Fitting a nanobody to the helix and strand surface of a YlxP-like protein

How can a binder cover nonpolar side chains while accommodating the charges beside them? This site on a YlxP-like protein from Clostridiaceae poses that problem, mixing alanine, valine, leucine and tyrosine with glutamate, lysine and arginine. Every structure and effect on binding described here is computed, not measured.

Target sequence: MVIAFGVFHLKLHEAHSLKEKRSVTQSLIHRIRNKFNASCSEVGLNDVIGDIEIGVCVVNSSKVVAEKQAAQIGEFIYNHAQAELIEERVELIYV

Starting nanobody: EVQLQASGGGLVQAGGSLRLSCAASGRSISNYLAAWFRQAPGKEREFVTAINWDGEPISYTDSVKGRFTISRDNAKNTVYLEMNSLKPEDTAVYYCATRTAQSDDDVGDPELFHYWGQGTQVTVSS

Backbone model:
């Protein structure tokens, strides 16, 4: 069994309140969950208006599929988030 | 999308040195594992070496240990391969590639690499 998990750090340049930041964050989380059937949550920087840190996790029996899904999630965030992706860290865990 | 361009190949005499570069564009590869593969005429593509996101080399195939050094410069979005004490057996097309996830156990598996450069020819004459 292979688990791919990633932590993604985004800069949100246009938000002026935590309410605006959380709206962007929840929209992104919802889209990731629906498109990839992934576990996804905000995992840090929760009270920082200009920064979003999300964690994503997928499970598969195939390491090739798990790696591909992780890459597709990263590409989706880069192209479709309403914030700038500035860092991503992905690992495969063999269980 | 990541686009990779390998360069720095050429013709060199045995015992010589070359430095290959793999320049990335489109997106930063600073968070990705990067690797060099090579393919000699009539042979399968083989793993040469890889480097973690943090700049630490992961491994070297036995035939290049002590002669080749992988490095990266994240400010330039570029990965390098310094090749010293070159042998005719090192003659091949050298490819750079990146993958999203870090792992020590499967680093040499080409199926796990999503982005590939078009390669640069290295020819070592005797």
């Amino acid at each position: 069994m292979v688990i791919a998990f990633g932590v993604f750090h985004l800069k949100l340049h246009e938000a002026h309140s935590l309410k605006e930041k959380r709206s962007v964050t929840q929209s992104l989380i919802h889209r990731i969950r629906n498109k990839f059937n992934a576990s996804c949550s905000e995992v840090g920087l929760n009270d920082v208006i200009g920064d979003i840190e999300i964690g994503v996790c997928v499970v598969n029996s195939s390491k090739v599929v798990a790696e591909k899904q992780a890459a597709q999630i990263g590409e989706f965030i880069y192209n479709h988030a309403q914030a700038e992706l500035i860092e991503e860290r992905v690992e495969l865990i063999y269980v | 999308e990541v686009q990779l361009q390998a360069s720095g190949g050429g013709l060199v005499q045995a015992g010589g040195s070359l430095r290959l570069s793999c320049a990335a564009s489109g997106r930063s590869i600073s968070n990705y594992l990067a690797a060099w593969f090579r393919q000699a005429p009539g042979k399968e593509r083989e793993f040469v070496t890889a480097i973690n996101w943090d700049g630490e080399p992961i491994s070297y195939t036995d035939s290049v240990k002590g002669r080749f050094t992988i490095s990266r410069d994240n400010a330039k979005n570029t990965v390098y391969l310094e090749m010293n004490s070159l042998k005719p057996e090192d003659t091949a097309v050298y490819y750079c590639a990146t993958r999203t996830a870090q792992s020590d156990d499967d680093v040499g598996d080409p199926e796990l690499f999503h982005y590939w450069g078009q390669g640069t020819q290295v020819t070592v004459s005797s």

Residues are numbered sequentially along each chain, not by an antibody scheme. Initially, the binder's CDR3 loop lies across a target helix and strand, CDR1 reaches target Glu75, Tyr78 and Glu88, and CDR2 touches target Arg89. Each mutant is made from the running best, beginning with this nanobody, and compared with it.

1. A101W+D106Q is predicted to bind worse. Binder Ala101 ordinarily nestles against target Val90, Glu91 and Leu92, while Asp106, also in CDR3, hydrogen-bonds to target Tyr94. Tryptophan may be too bulky here, but the mutant has no reliable pose to show it.

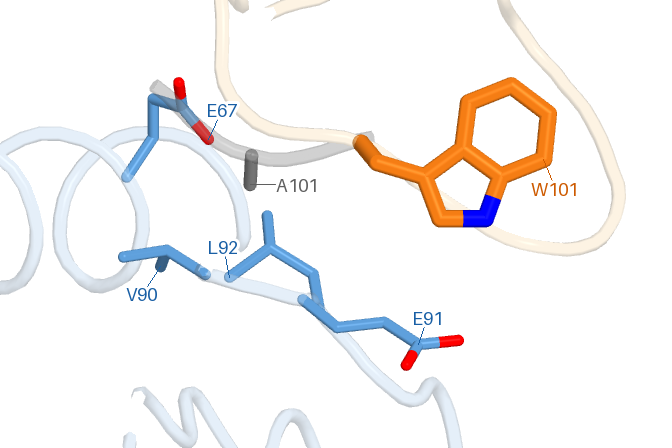
A101W beside target Glu67, Val90, Glu91 and Leu92, with the old side chain gray, the new one orange and target residues blue. Here and below, any dashes link polar atoms that lie close in one sampled model; the text goes by what most predictions agree on, which may be fewer bonds.

2. D106W+E111D, both in CDR3, also lowers predicted binding. Tryptophan removes the carboxylate that bonded to target Tyr94, and aspartate shortens a residue that only grazed target Val64. The first loss seems likelier to matter, although the new contacts are uncertain.

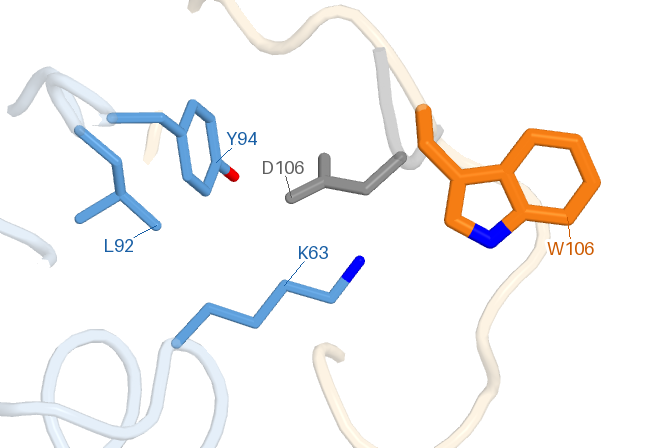
D106W with target Lys63, Leu92 and Tyr94.

3. With T100I+D106E, predicted binding is about the same. In CDR3, Ile100 keeps threonine's backbone hydrogen bond to target Glu67 and its packing against target Ala71 and Val90, adding Ala70. Binder Glu106 trades target Tyr94 for a salt bridge to target Lys63. Packing lost by binder Asn31 and Trp53 may offset the gains, and the starting design stays.

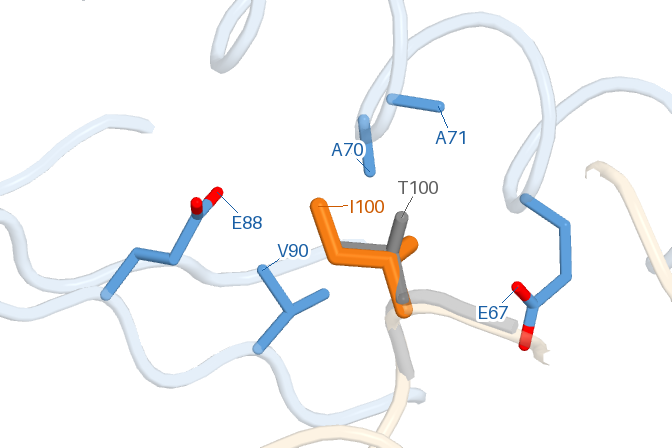
T100I among target Glu67, Ala70, Ala71 and Val90.

4. W53F+A101F is predicted to bind far worse. The CDR2 ring resting on target Arg89 shrinks, while a ring replaces the CDR3 methyl facing the target strand. Crowding at binder position 101 is again plausible, but the mutant cannot be placed reliably.

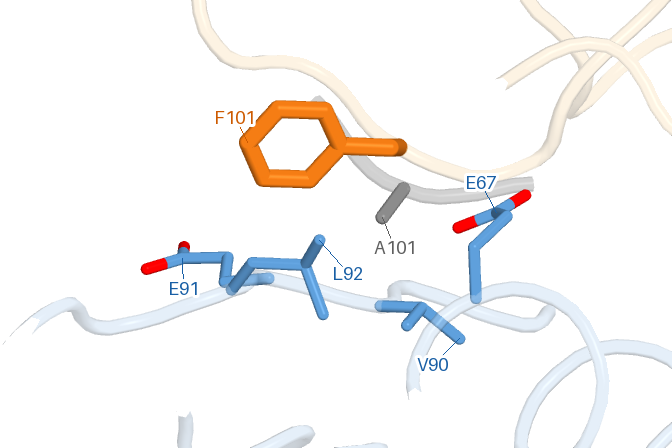
A101F facing target Glu67, Val90, Glu91 and Leu92.

5. The prediction for A101V+D106G is worse binding, with no dependable pose. Valine adds branching close to the target strand, and glycine removes the side chain that reached target Tyr94 while making the loop more flexible. Either could unsettle CDR3.

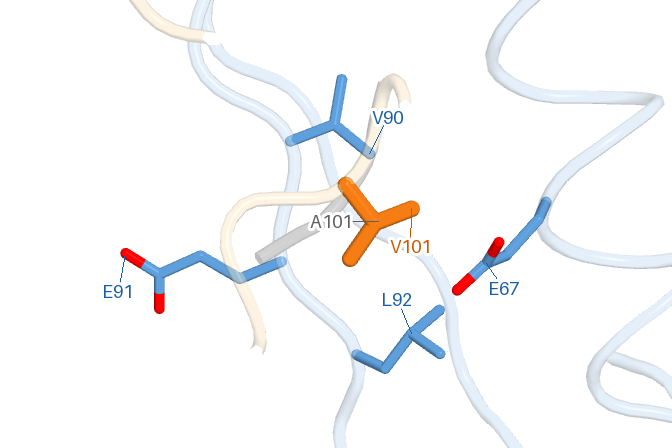
A101V near target Glu67, Val90, Glu91 and Leu92.

6. A101V+H114N is likewise predicted to bind worse. His114, late in CDR3, lay against target Glu67, Lys68 and Ala71; where its replacement sits is unresolved. Valine is shared with the previous mutant and so is a suspect, though neither substitution is isolated.

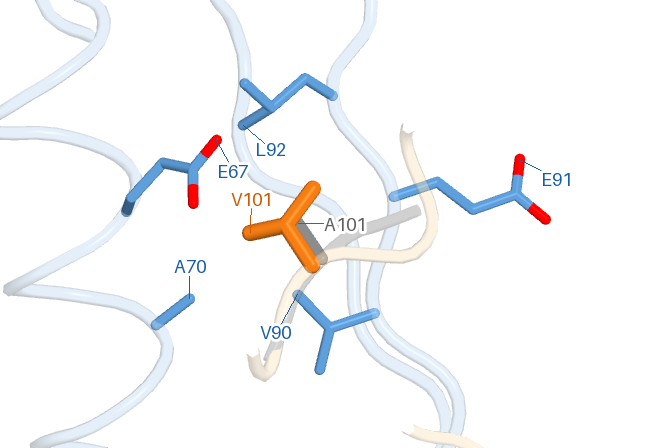
A101V with target Glu67, Ala70, Val90, Glu91 and Leu92.

7. For Y32S+Y115D, modelled binding is far worse and the pose is uncertain. Binder Tyr32 in CDR1 hydrogen-bonded to target Glu88, and Tyr115 in CDR3 to target Glu75. Both rings are now gone, and the new aspartate may be repelled by target Glu75.

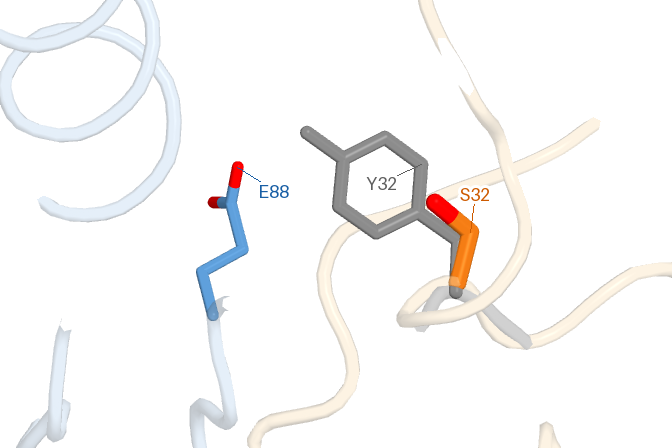
Y32S near target Glu88, with the mutant laid onto the earlier design's pose.

8. H114N+Y115W is predicted to bind better and becomes the running best. Binder Asn114 hydrogen-bonds to target Glu67, which histidine only leaned on. Binder Trp115 gives up tyrosine's bond to target Glu75 and covers target Ala71, whose methyl group suits a broad ring. Together these apparently outweigh a lost salt bridge from binder Asp109 to target Lys63. Since asparagine is accepted here, suspicion of the valine in mutant 6 grows.

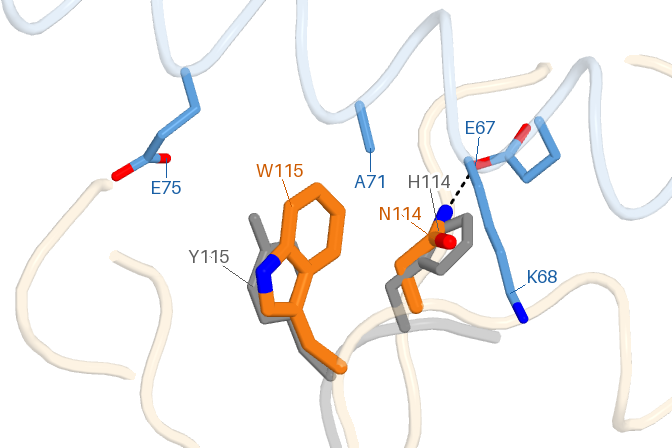
H114N+Y115W along target Glu67, Lys68, Ala71 and Glu75.

9. N31P+Y32F, in CDR1, improves predicted binding and is carried forward. Both new residues still rest on target Glu88, although hydrogen bonds to target Arg89 and Glu88 disappear. Proline may stiffen the loop, and surface hydrogen bonds can be worth little when water competes for them. Elsewhere, binder Asp109 regains its bridge to target Lys63, and binder Asp106 bonds to target Tyr94.

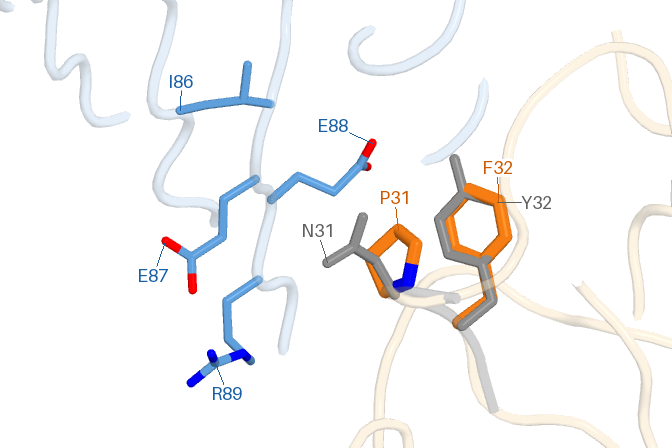
N31P+Y32F beside target Ile86, Glu87, Glu88 and Arg89.

10. T100L+A101V is predicted to bind far worse, and no trustworthy pose emerges. Both original CDR3 residues bond to target Glu67 through their backbones and touch target Val90. Enlarging them together may overfill the space between helix and strand, although the earlier tolerance of Ile100 argues against size alone at that position.

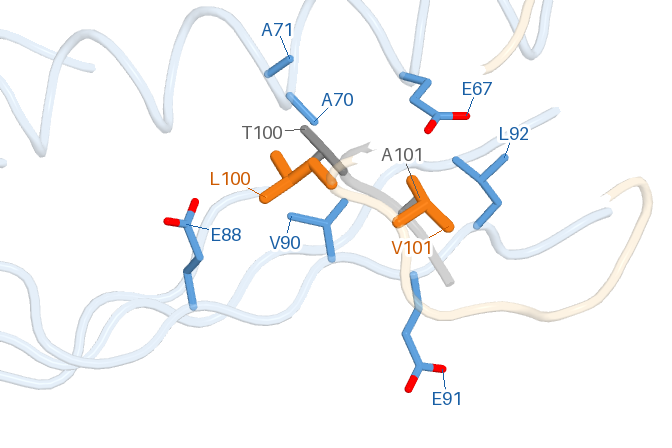
T100L+A101V among target Glu67, Ala70, Ala71, Val90 and Leu92.

11. S28P+W53S gives better predicted binding, so both substitutions join the running best. In CDR1, Pro28 settles against target Tyr78, where serine made no lasting contact; proline rings often pair well with aromatic faces. In CDR2, Ser53 largely abandons tryptophan's packing against target Arg89, but binder Asp54 now forms a salt bridge with that arginine, perhaps because its smaller neighbor leaves room.

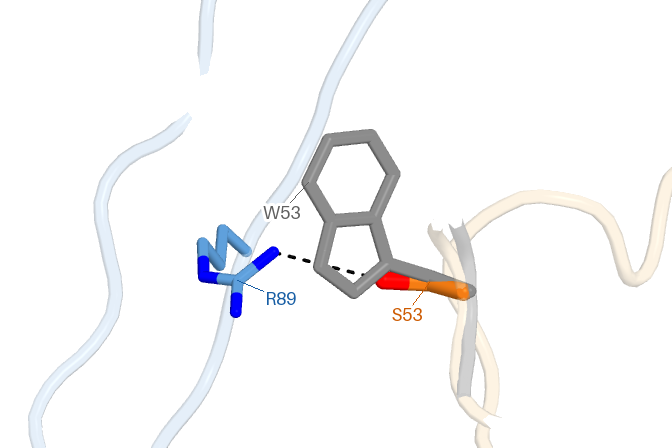
W53S next to target Arg89.

12. With F32Y+N114Y, the nanobody is predicted to bind far worse. Binder Tyr32 restores the hydrogen bond to target Glu88, while binder Tyr114 exchanges the bond to target Glu67 for packing against Lys68 and Ala71. Binder Ala101 loses contact with target Val90 and Glu91, and the bridge to target Arg89 breaks, suggesting that local gains disturb the wider fit.

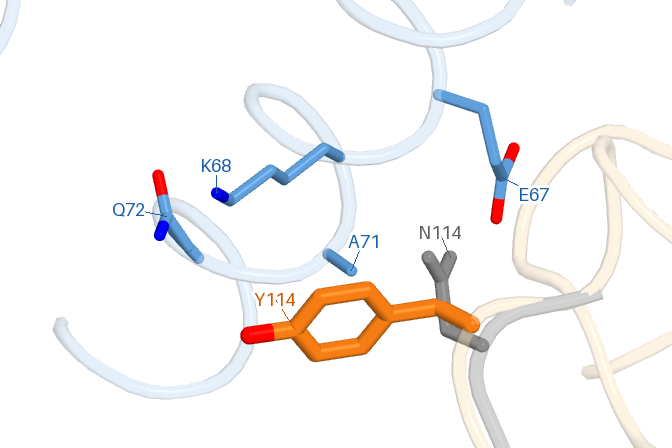
N114Y with target Glu67, Lys68, Ala71 and Gln72.

13. G26W+N114D makes predicted binding far worse. Trp26 in CDR1 gains packing and a backbone hydrogen bond with target Tyr78, which glycine scarcely reached. However, binder Asp114 touches target Ala71 instead of bonding to Glu67, and binder Ala101 also loses its bond to that glutamate. Repulsion between the carboxylates is a reasonable inference.

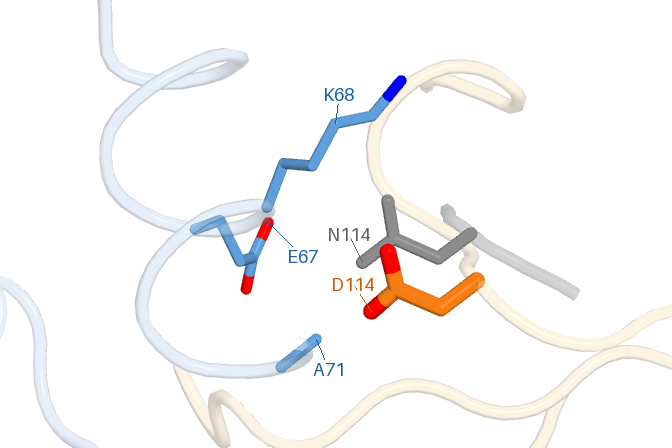
N114D near target Glu67, Lys68 and Ala71.

14. S103Y+N114S, both in CDR3, is predicted to bind worse. Binder Ser114 preserves the bond to target Glu67, and position 103 remains at the fringe of the interface, so these contacts explain little. The cost may be indirect: binder Ala101 loses target Val90, and binder Asp106 shifts from target Tyr94 to Lys63.

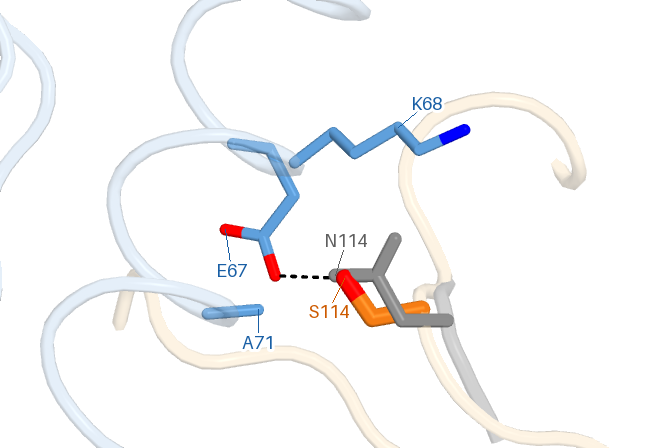
N114S beside target Glu67, Lys68 and Ala71.

15. For R27F+P31Q, predicted binding is far worse, with no settled pose. Arg27 in CDR1 formed salt bridges to target Glu75 and Glu88, bonded to the backbone of target Gly74 and lay against Tyr78. Phenylalanine could replace only the packing, and glutamine would remove any stiffening from binder Pro31.

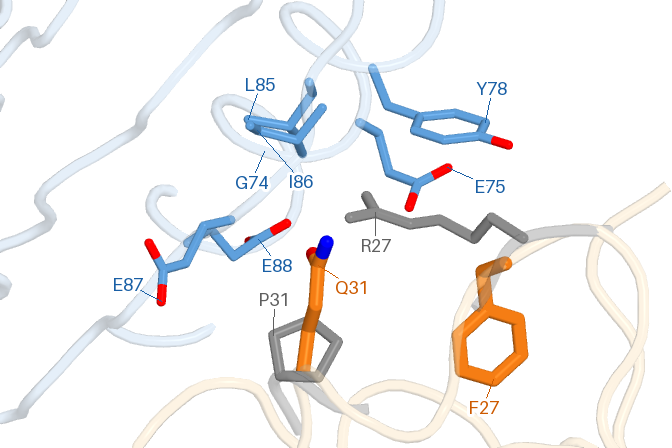
R27F+P31Q laid onto the earlier design's pose, with target Gly74, Glu75, Tyr78 and Glu88.

16. A101G+L112W is also expected to bind far worse. Glycine deletes the methyl touching the target strand, while tryptophan enlarges a CDR3 leucine fitted against target Lys63, Val64 and Glu67. A gap and a clash are both possible, but the modelled placement is too uncertain to tell.

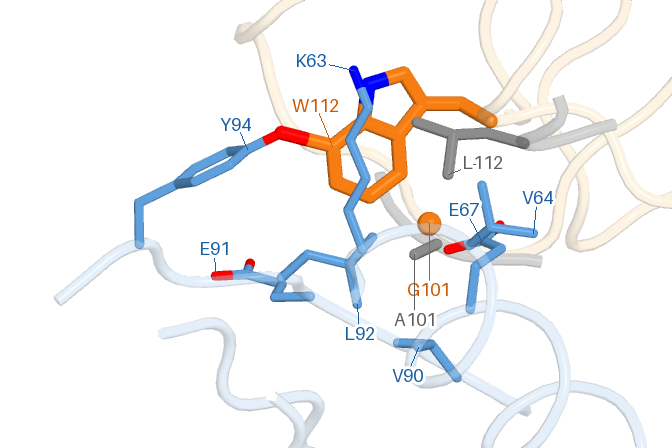
A101G+L112W with target Lys63, Val64, Glu67, Val90 and Leu92.

17. D105N+N114L leaves predicted binding essentially unchanged and is not kept. CDR3 position 105 still only brushes target Tyr94. Binder Leu114 replaces the hydrogen bond with packing against target Glu67 and Lys68. New salt bridges, from binder Arg99 to target Glu67 and binder Glu111 to target Lys63, may compensate.

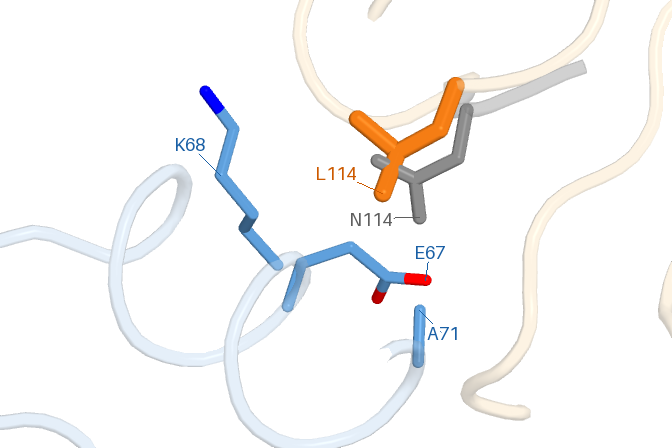
N114L against target Glu67, Lys68 and Ala71.

The best design overall is mutant 11, carrying S28P+N31P+Y32F+W53S+H114N+Y115W. It is predicted to bind far better than the start, with a confidently modelled interface.

Final sequence: EVQLQASGGGLVQAGGSLRLSCAASGRPISPFLAAWFRQAPGKEREFVTAINSDGEPISYTDSVKGRFTISRDNAKNTVYLEMNSLKPEDTAVYYCATRTAQSDDDVGDPELFNWWGQGTQVTVSS

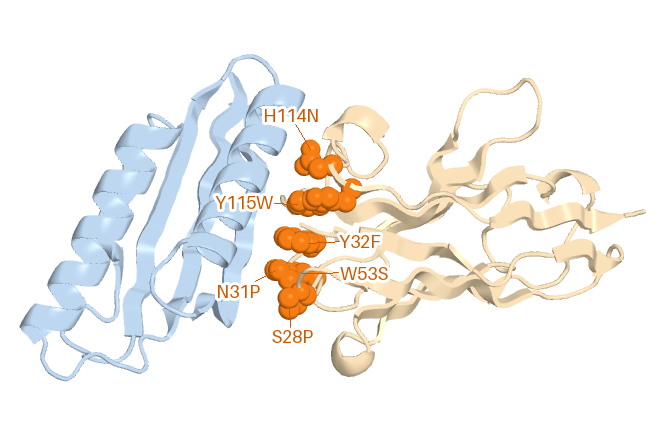
The final complex, with the target pale blue, the binder pale orange and side chains that differ from the start as orange spheres.

The predictions favor a binder whose CDR3 fits closely between helix and strand. The backbones of binder Thr100 and Ala101 bond to target Glu67, and that of binder Gln102 pairs with target Val90 and Leu92. Isoleucine appears tolerable at 100, but every mutant replacing Ala101 fared worse. Supporting contacts join binder Asp106 to target Tyr94, binder Asp109 to target Lys63, and binder Leu112 to the helix. Further along that helix, the favored binder pair is Asn114 with Trp115, although leucine can apparently serve at 114.

Outside CDR3, the predictions favor binder Arg27 between target Glu75 and Glu88, prolines at 28 and 31, phenylalanine at 32, and a small residue at 53 with Asp54 facing target Arg89. They discourage removing Arg27, adding bulk at 101 or 112, pairing tyrosines at 32 and 114, and placing aspartate at 114 or 115 near the target's glutamates. Because substitutions came in pairs, each single-residue preference remains an inference.